# Mutating a minibinder against Ribonuclease E inhibitor RraB

The target is Ribonuclease E inhibitor RraB from Alphaproteobacteria.

Target sequence: MKSLLRNIHARIVDQFFKPSNAQMLSSAADQGVDLSEPIPFTFYISFRNSDDADGVAAMLESKGYKITRETEEEDPYPYEVEAETKILGNENEVTQQEDFFRTLVSKFPARYDDYSITYSDEEAVFY

Starting binder: MNLLKDPYGLSAEKNGRLGRKVQDFLYEVVKRPPTEEEKKKYYEVRKKIVKFVVKEAKKGKSRKEILKGVKKYLEKIKKIFQ

This is the structural model for those sequences.
């Protein structure tokens, strides 16, 4: 019962508080990001095992991603990989990248943790 | 130098590590469709979280120290949806 109730609550949260890819891109454009050119996205994935994170990070680097590693010791998936790449700011490109990462993490004890659109400093964040 | 980068992926609403932690917290506290006033209050607090995290990251604070400070804001979010 509690897992079903959590699923219902999660659907409510996703419906009201989780932006779609289109909403994310519209927000970036409103803040001045030029969507007609490749823009930097960071995709977040996390692993239960450090060796899995190392291997995937190396593979992503070979594909041209800029990788940053972090460890969140209190998380069930503590070994984090941040993968930055430039892609065109359209919904199809973002969705294809998300599907790539979802498929990638499905091969491991791992979790896809969404993305962010990387742009200017603190001043941009305020807009 | 990468001072222009969002250190925790917070530059947009659908958002990296910190955004995921805030979203996961919503799963614990949001039990019903929110009112417009509750949504407005949530986004005001969320903006404060982003400003806090960016400011502390630029000071060189550890991720653990920053997340500890974020917990105060999570308590405010909990009260919104009580």
């Amino acid at each position: 019962m509690k897992s079903l109730l959590r699923n219902i609550h999660a659907r409510i949260v996703d419906q009201f508080f989780k932006p779609s890819n289109a909403q994310m891109l519209s927000s970036a454009a409103d803040q001045g990001v030029d969507l007609s050119e490749p823009i930097p996205f960071t995709f977040y994935i996390s692993f239960r095992n450090s060796d899995d994170a190392d291997g995937v990070a190396a593979m992503l680097e070979s594909k041209g991603y800029k990788i940053t590693r972090e460890t969140e010791e209190e998380d069930p998936y503590p070994y984090e990989v941040e993968a930055e790449t430039k892609i065109l700011g359209n919904e199809n490109e973002v969705t294809q990248q998300e599907d790539f990462f979802r498929t990638l993490v499905s091969k491991f004890p791992a979790r896809y943790d969404d993305y962010s659109i990387t742009y200017s400093d603190e001043e941009a964040v305020f807009y | 130098m990468n001072l222009l980068k969002d250190p925790y992926g917070l530059s947009a609403e659908k958002n990296g590590r910190l955004g995921r932690k805030v979203q996961d917290f919503l799963y614990e506290v949001v039990k019903r469709p929110p009112t417009e006033e509750e949504k407005k209050k949530y986004y005001e607090v969320r903006k404060k979280i982003v400003k806090f995290v960016v400011k502390e990251a630029k000071k060189g604070k550890s991720r653990k120290e920053i997340l500890k400070g974020v917990k105060k804001y999570l308590e405010k979010i909990k009260k919104i949806f009580q």

Every structure and binding effect here is predicted by computation, with no experimental measurements.

## K5S+L26Y+R32M+Y43V

How does this mutant compare with the starting binder, the first template?

It comes out far behind in the prediction, with no reliable placement on the target. Binder L26, in helix 2, originally rests against target V13 and F17, while the other three residues only graze the target. Tyrosine may crowd that hydrophobic patch, but no mutation can be singled out.

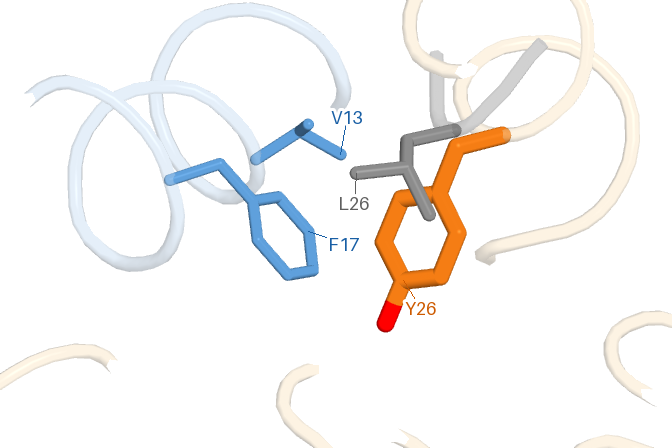
L26Y near target V13 and F17, with the old side chain gray, the new one orange and target residues blue. Each close-up shows one of several predicted models, with close polar atoms joined by dashes; the discussion ignores those that don't recur across predictions.

## Y27I

What does isoleucine do at this helix 2 position?

It is predicted to be helpful, and the mutant becomes the template. Tyrosine lies against target A10 and V13 and hydrogen-bonds to target D14. Isoleucine gives up that bond but adds target R6 and H9 as the binder shifts. A compact hydrophobic side chain seems to fit this helical face better.

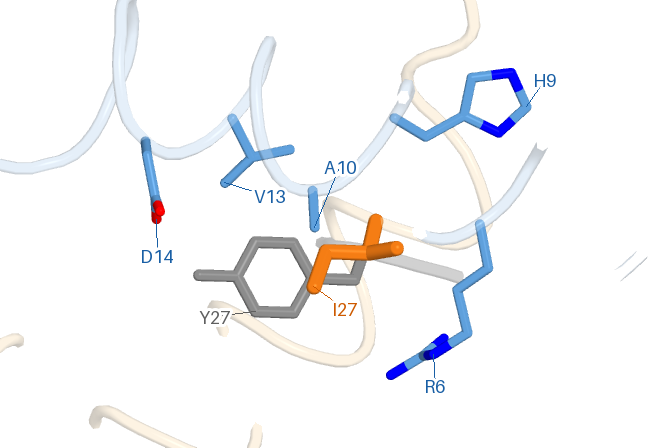
Y27I with target R6, H9, A10, V13 and D14.

## D6L+N15G+L26M

What follows from two loop mutations and one in helix 2?

The mutant is superior by the score and is carried forward. Binder N15 leans on target S116, whereas G15 forms a backbone hydrogen bond with target Y115. Glycine's flexibility may let the loop approach this strand, though the mutations are not tested separately. Binder M26 keeps leucine's contacts, and L6 finds no lasting partner.

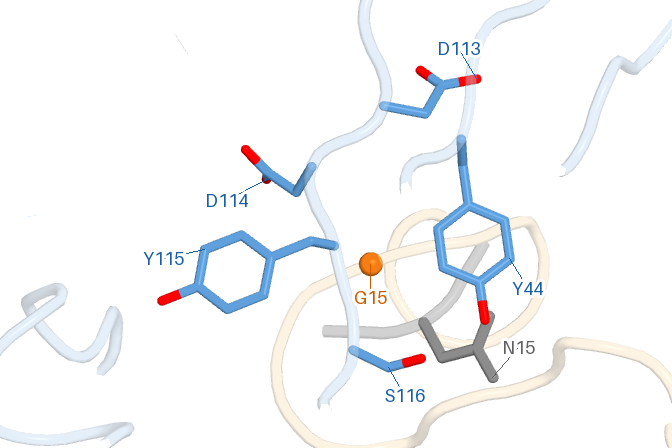
N15G beside target Y44 and D113 through S116.

## K5N+K14R+Y43F

What do these three fairly conservative swaps do?

They are predicted to be harmless, and the template stays. Binder loop residue 5 leaves target T42 and T118, and residue 14, in helix 1, leaves target N21, M24, D114 and Y115. In helix 3, F43 replaces a hydrogen bond to target F17's backbone with packing. These losses cost surprisingly little.

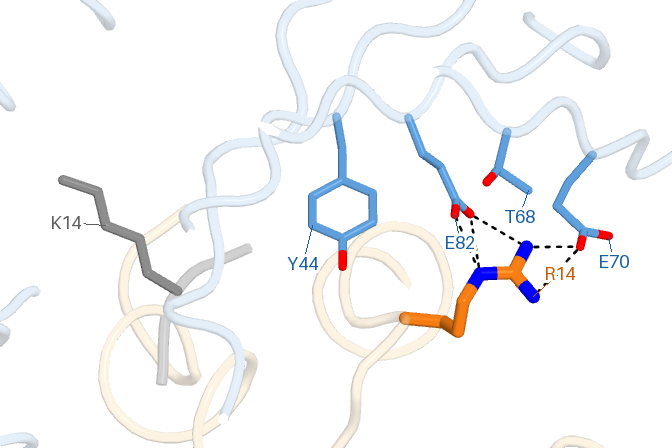
K14R with target Y44, T68, E70 and E82, the old binder overlaid on the new pose.

## K5I+V30E+Y43H+R63Q

How does the binder respond to these mutations, two of them beside target F17?

It falls far behind in the prediction and cannot be placed with confidence. V30E puts a charge where a loop valine meets target F17, and R63Q removes helix 4's salt bridges to target E70 and E80. Either could hurt, as could changing binder K5 or Y43.

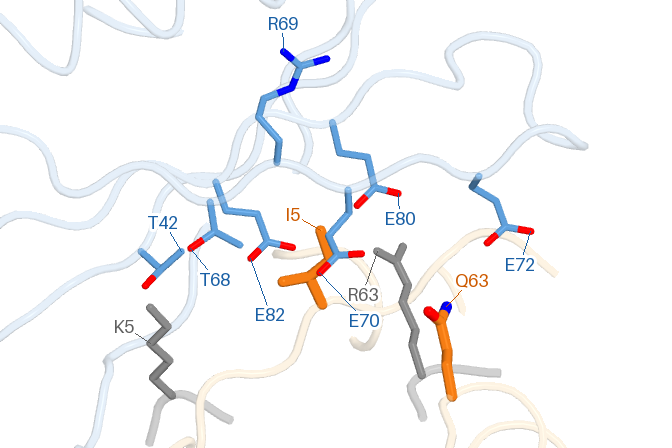
K5I and R63Q near target T42, E70, E80 and E82, with the mutant overlaid on the template's pose.

## L10M+G15E+F81N

What happens when helix 1, the following loop and helix 4 change together?

The mutant is far inferior by the score, with no dependable binding arrangement. Glutamate may disturb binder G15's backbone bond to target Y115, and it brings negative charge near target D113 and D114. F81N removes an aromatic partner of target F17, while binder L10 has no regular contact to lose.

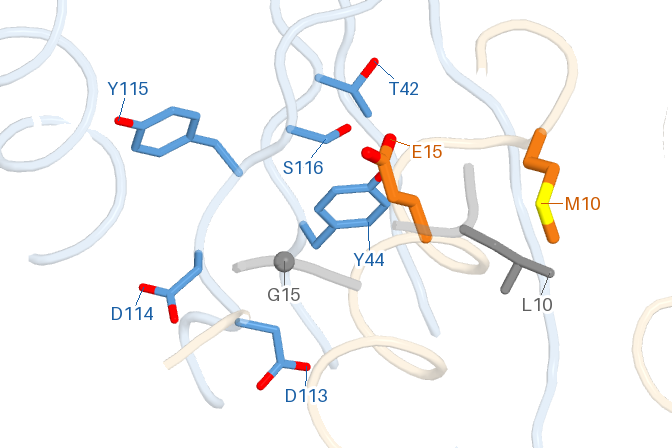
G15E and L10M near target Y44, D113, Y115 and S116, with the mutant overlaid on the template's pose.

## R20E+K39N+R63H

What is the effect of replacing three positive residues?

It is predicted to be very harmful, and the binder docks differently. Binder R20, in helix 2, loses its salt bridge to target D113, and position 63 loses those to target E70 and E80. In helix 3, N39 only skims target F17, where lysine packs. These acidic patches probably favor positive partners.

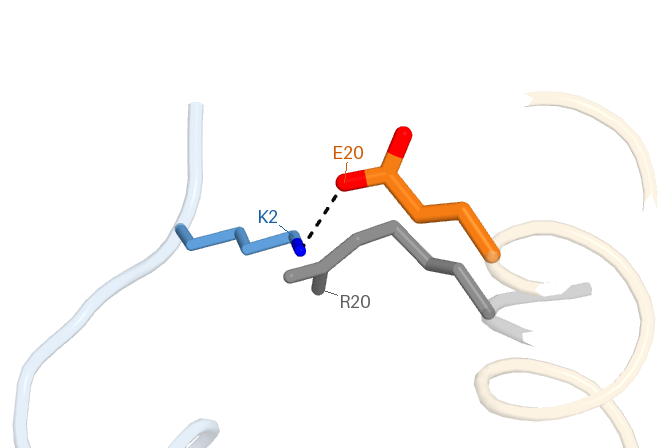
R20E with target K2, the old binder overlaid on the new pose.

## G9I+S11I+G15N+R20K

How do larger side chains around helix 1 fare alongside lysine at position 20?

The mutant comes out far behind, with no trustworthy predicted complex. Binder G9 and S11 lie close to target Y44 and S116 respectively, where branched isoleucines may lack room. Binder G15 is again replaced, and lysine keeps R20's charge but not its shape. Each is a possible cause.

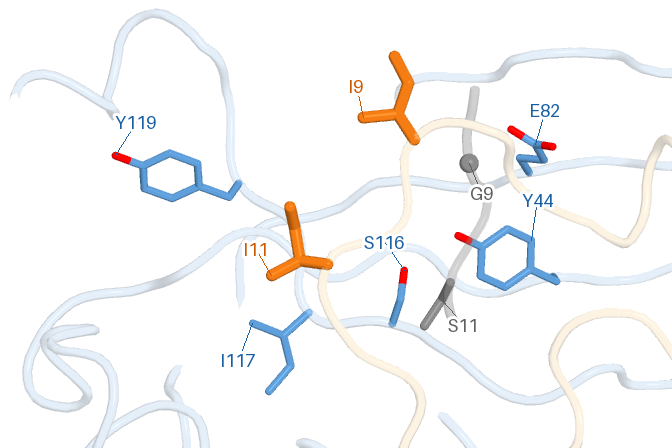
S11I and G9I near target Y44, E82, S116, I117 and Y119, with the mutant overlaid on the template's pose.

## K58E

Does reversing this charge in helix 3 matter?

The prediction is about level, so the template stays. Binder K58 pairs with target E122 in the starting design, but that bridge is already gone in the template. Glutamate has no regular partner either, which probably explains the indifference.

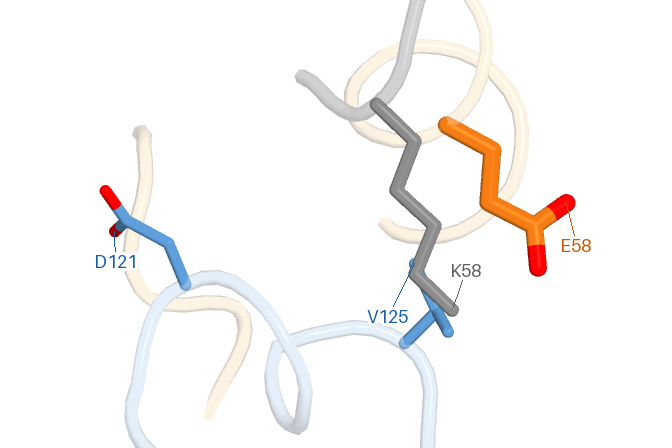
K58E with target D121 and V125.

## S11N+R20Y+P33M

What comes of tyrosine at position 20, together with helix 1 and loop mutations?

The mutant is inferior by the score. Binder Y20 still lies against target R111 and removes a like-charge pairing, but it cannot keep the salt bridge to target D113, a plausible cost. Binder M33 retains proline's contact with target F16, and N11 grazes target Y44 instead of S116.

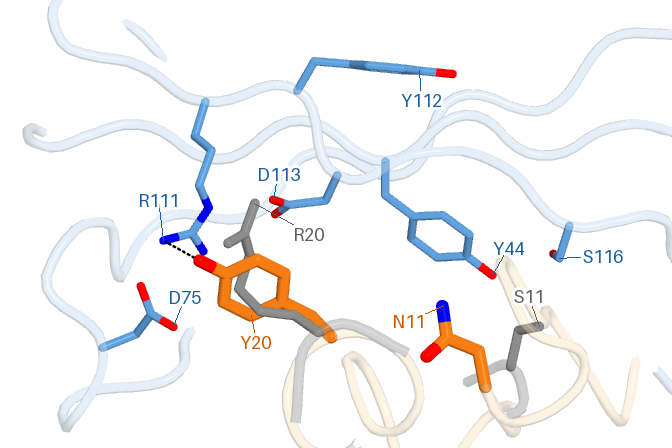
R20Y and S11N with target Y44, D75, R111, Y112, D113 and S116.

## L6D+M26L+I27R

What if two starting residues return and position 27 becomes arginine?

The combination is predicted to be harmful. Binder R27 gains a salt bridge to target D14, but approaches positive target K18 and loses target R6 and H9. Binder D24's bridge to target R6 also disappears. Isoleucine may suit this site better, though the reversions, which alter few contacts, could contribute.

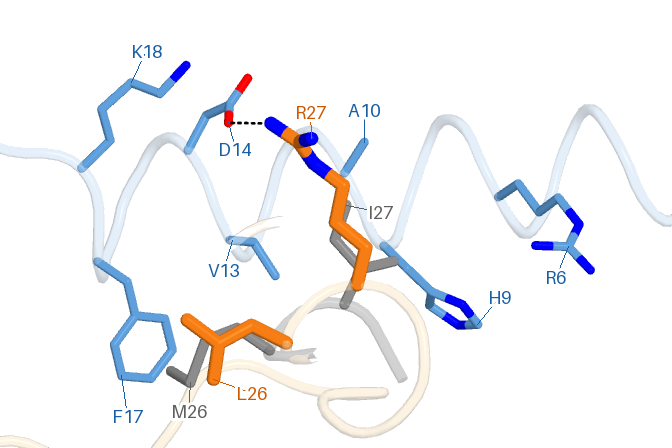
I27R and M26L with target R6, H9, A10, V13, D14, F17 and K18.

## K5Y+I27S+R63N

How does this set of uncharged, polar replacements perform?

It lands far behind in the prediction. Binder S27 keeps only target H9 among isoleucine's partners, N63 loses arginine's salt bridges, and Y5 moves to target Y119. Losing both hydrophobic coverage and charge pairing probably outweighs that new contact.

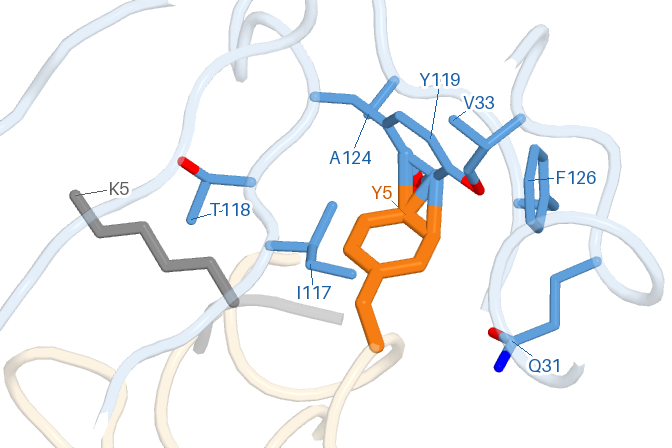
K5Y near target I117, T118 and Y119, with the old binder overlaid on the new pose.

## L4F+M26D+V30F+Y42L

What happens when several partners of target F17 change along with loop position 4?

The mutant is far inferior by the score and has no convincing docked position. Binder M26, V30 and Y42 all contact that ring. Aspartate at 26 would put charge against a hydrophobic surface, while the other two change the pocket's shape. Binder L4 makes only glancing contact beforehand.

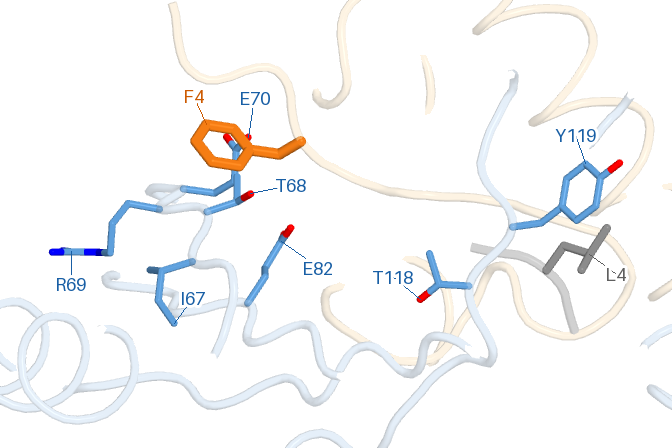
L4F near target T68, E70, E82, T118 and Y119, with the mutant overlaid on the template's pose.

## K31I

Does it matter whether this loop residue is charged?

The mutation is predicted to be harmless, with no gain, and is not kept. Both side chains rest against target H9, suggesting that the contact depends on their hydrocarbon portions rather than on charge.

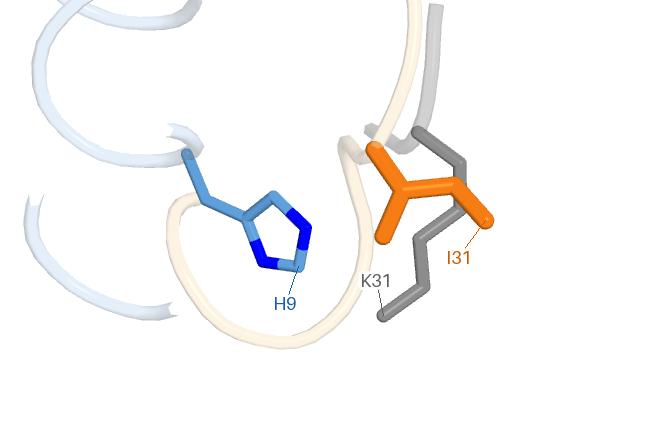
K31I beside target H9.

## Y8L+E13L+Y43L

What do three leucines do?

The mutant comes out far ahead in the prediction and becomes the template. Binder Y8 merely brushes target E82, but L8 packs against target I117 and Y119 and forms a backbone hydrogen bond with I117. As the binder shifts, its L6 bonds to target Y119's backbone and its L10 reaches target P19 and M24.

The binder's opening loop appears to pair with the target's strand edge. Binder L13 and L43 make no lasting contacts but may contribute indirectly.

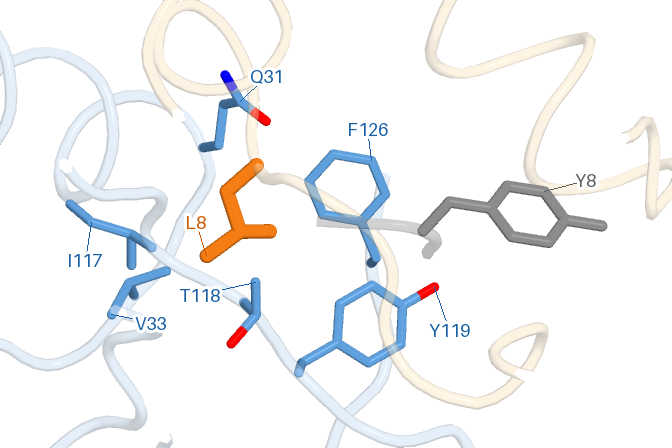
Y8L near target Q31, V33, I117 and Y119, with the old binder overlaid on the new pose.

## I49M

What does methionine change at this helix 3 position?

The score is essentially unchanged, and the template stays. Neither side chain has a persistent target contact. Elsewhere, binder L4 gains a backbone bond to target D121 and binder R20 a salt bridge to target D75, without evident benefit.

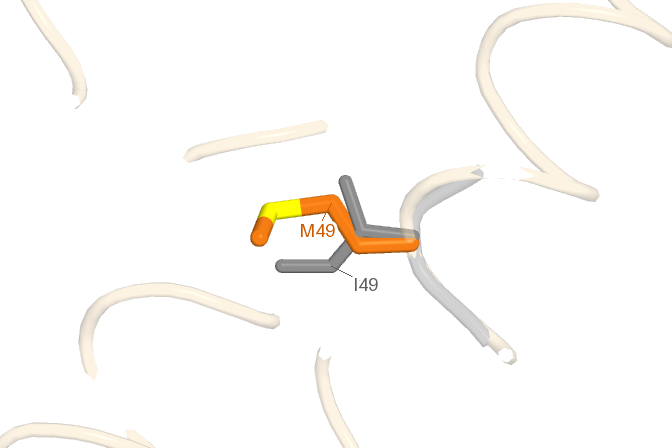
I49M, with no target residue close enough to draw.

## K14P

What does proline do in helix 1?

It is predicted to be harmful. Binder K14's packing on target M24 and Y115 and its bridge to target D114 vanish, as do the backbone bonds of binder L6 and L8. Since the earlier K14R mutant loses side-chain contacts without penalty, proline's backbone constraint may be the larger problem.

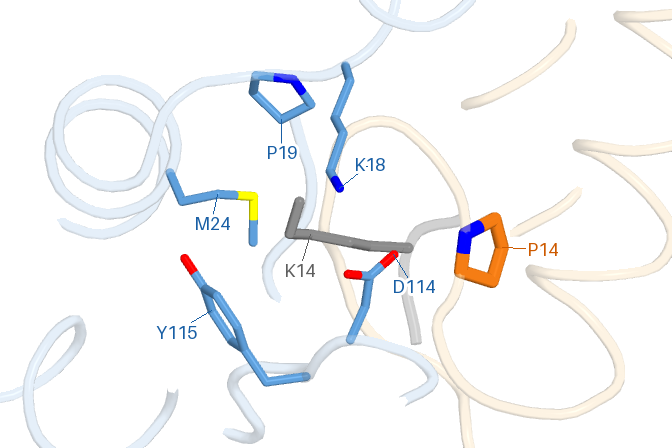
K14P with target K18, P19, M24, D114 and Y115.

## K39H+I49M+S62L+L67I

How does I49M fare with three further mutations in and between helices 3 and 4?

This mutant is superior by the score and becomes the template. Where binder K39 only skims target F16, histidine hydrogen-bonds to its backbone and packs against target F17. Binder L8 also gains target A28 and V33. I49M alone is neutral and the other two sites lack regular target contacts, so H39 is the likeliest contributor, though unproven.

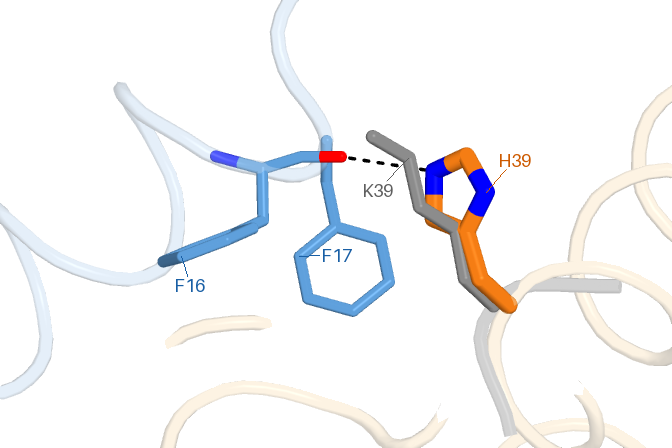
K39H with target F16 and F17.

## M1S+K5R+E28S+R46A

What follows from shortening three side chains and putting arginine at position 5?

The mutant comes out behind in the prediction and is not kept. Binder R5 preserves lysine's salt bridge to target E84 and trades target T42 for a hydrogen bond to T68. In helix 2, E28S removes a bridge to target R6, a plausible cost. Binder positions 1 and 46 lose only marginal contacts.

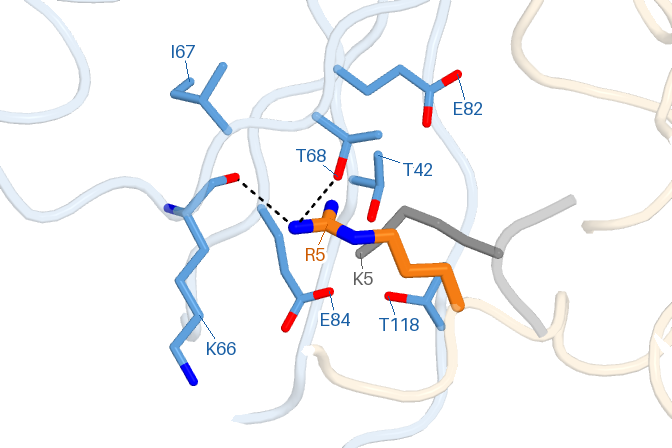
K5R near target T42, T68, E82 and E84.

## What does this target want from a binder?

The best design carries D6L+Y8L+E13L+N15G+L26M+Y27I+K39H+Y43L+I49M+S62L+L67I and comes out far ahead of the start in the prediction.

Final binder: MNLLKLPLGLSALKGGRLGRKVQDFMIEVVKRPPTEEEHKKYLEVRKKMVKFVVKEAKKGKLRKEIIKGVKKYLEKIKKIFQ

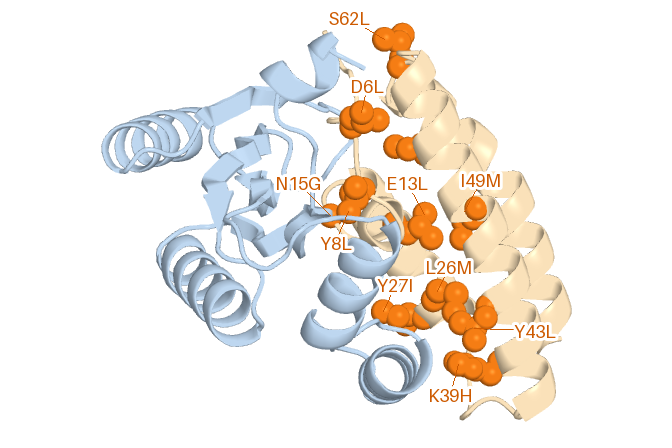
The final complex, with the target pale blue, the binder pale orange and mutated side chains as orange spheres.

The predictions favor backbone pairing along target D113 to Y119, supplied by binder L6, L8, G15 and G16. Leucine suits binder position 8, beside target A28, V33 and I117, and glycine suits position 15.

They also favor hydrophobic cover for the target helix bearing V13, F16 and F17. Compact binder I27 lies along that helix, while binder M26, V30, P34, Y42 and F81 surround target F17 and binder H39 adds a hydrogen bond.

The favored charge pairs are binder R20 with target D113, binder R63 with target E80 and E82, and binder D24 and E28 with target R6. Binder positions 31, 49 and 58 tolerate the swaps tried.

The predictions argue against proline at binder position 14. Less certainly, because these mutations come in groups, they disfavor replacing binder G15, R20 or R63, putting acidic residues against target F17, and making binder position 27 polar.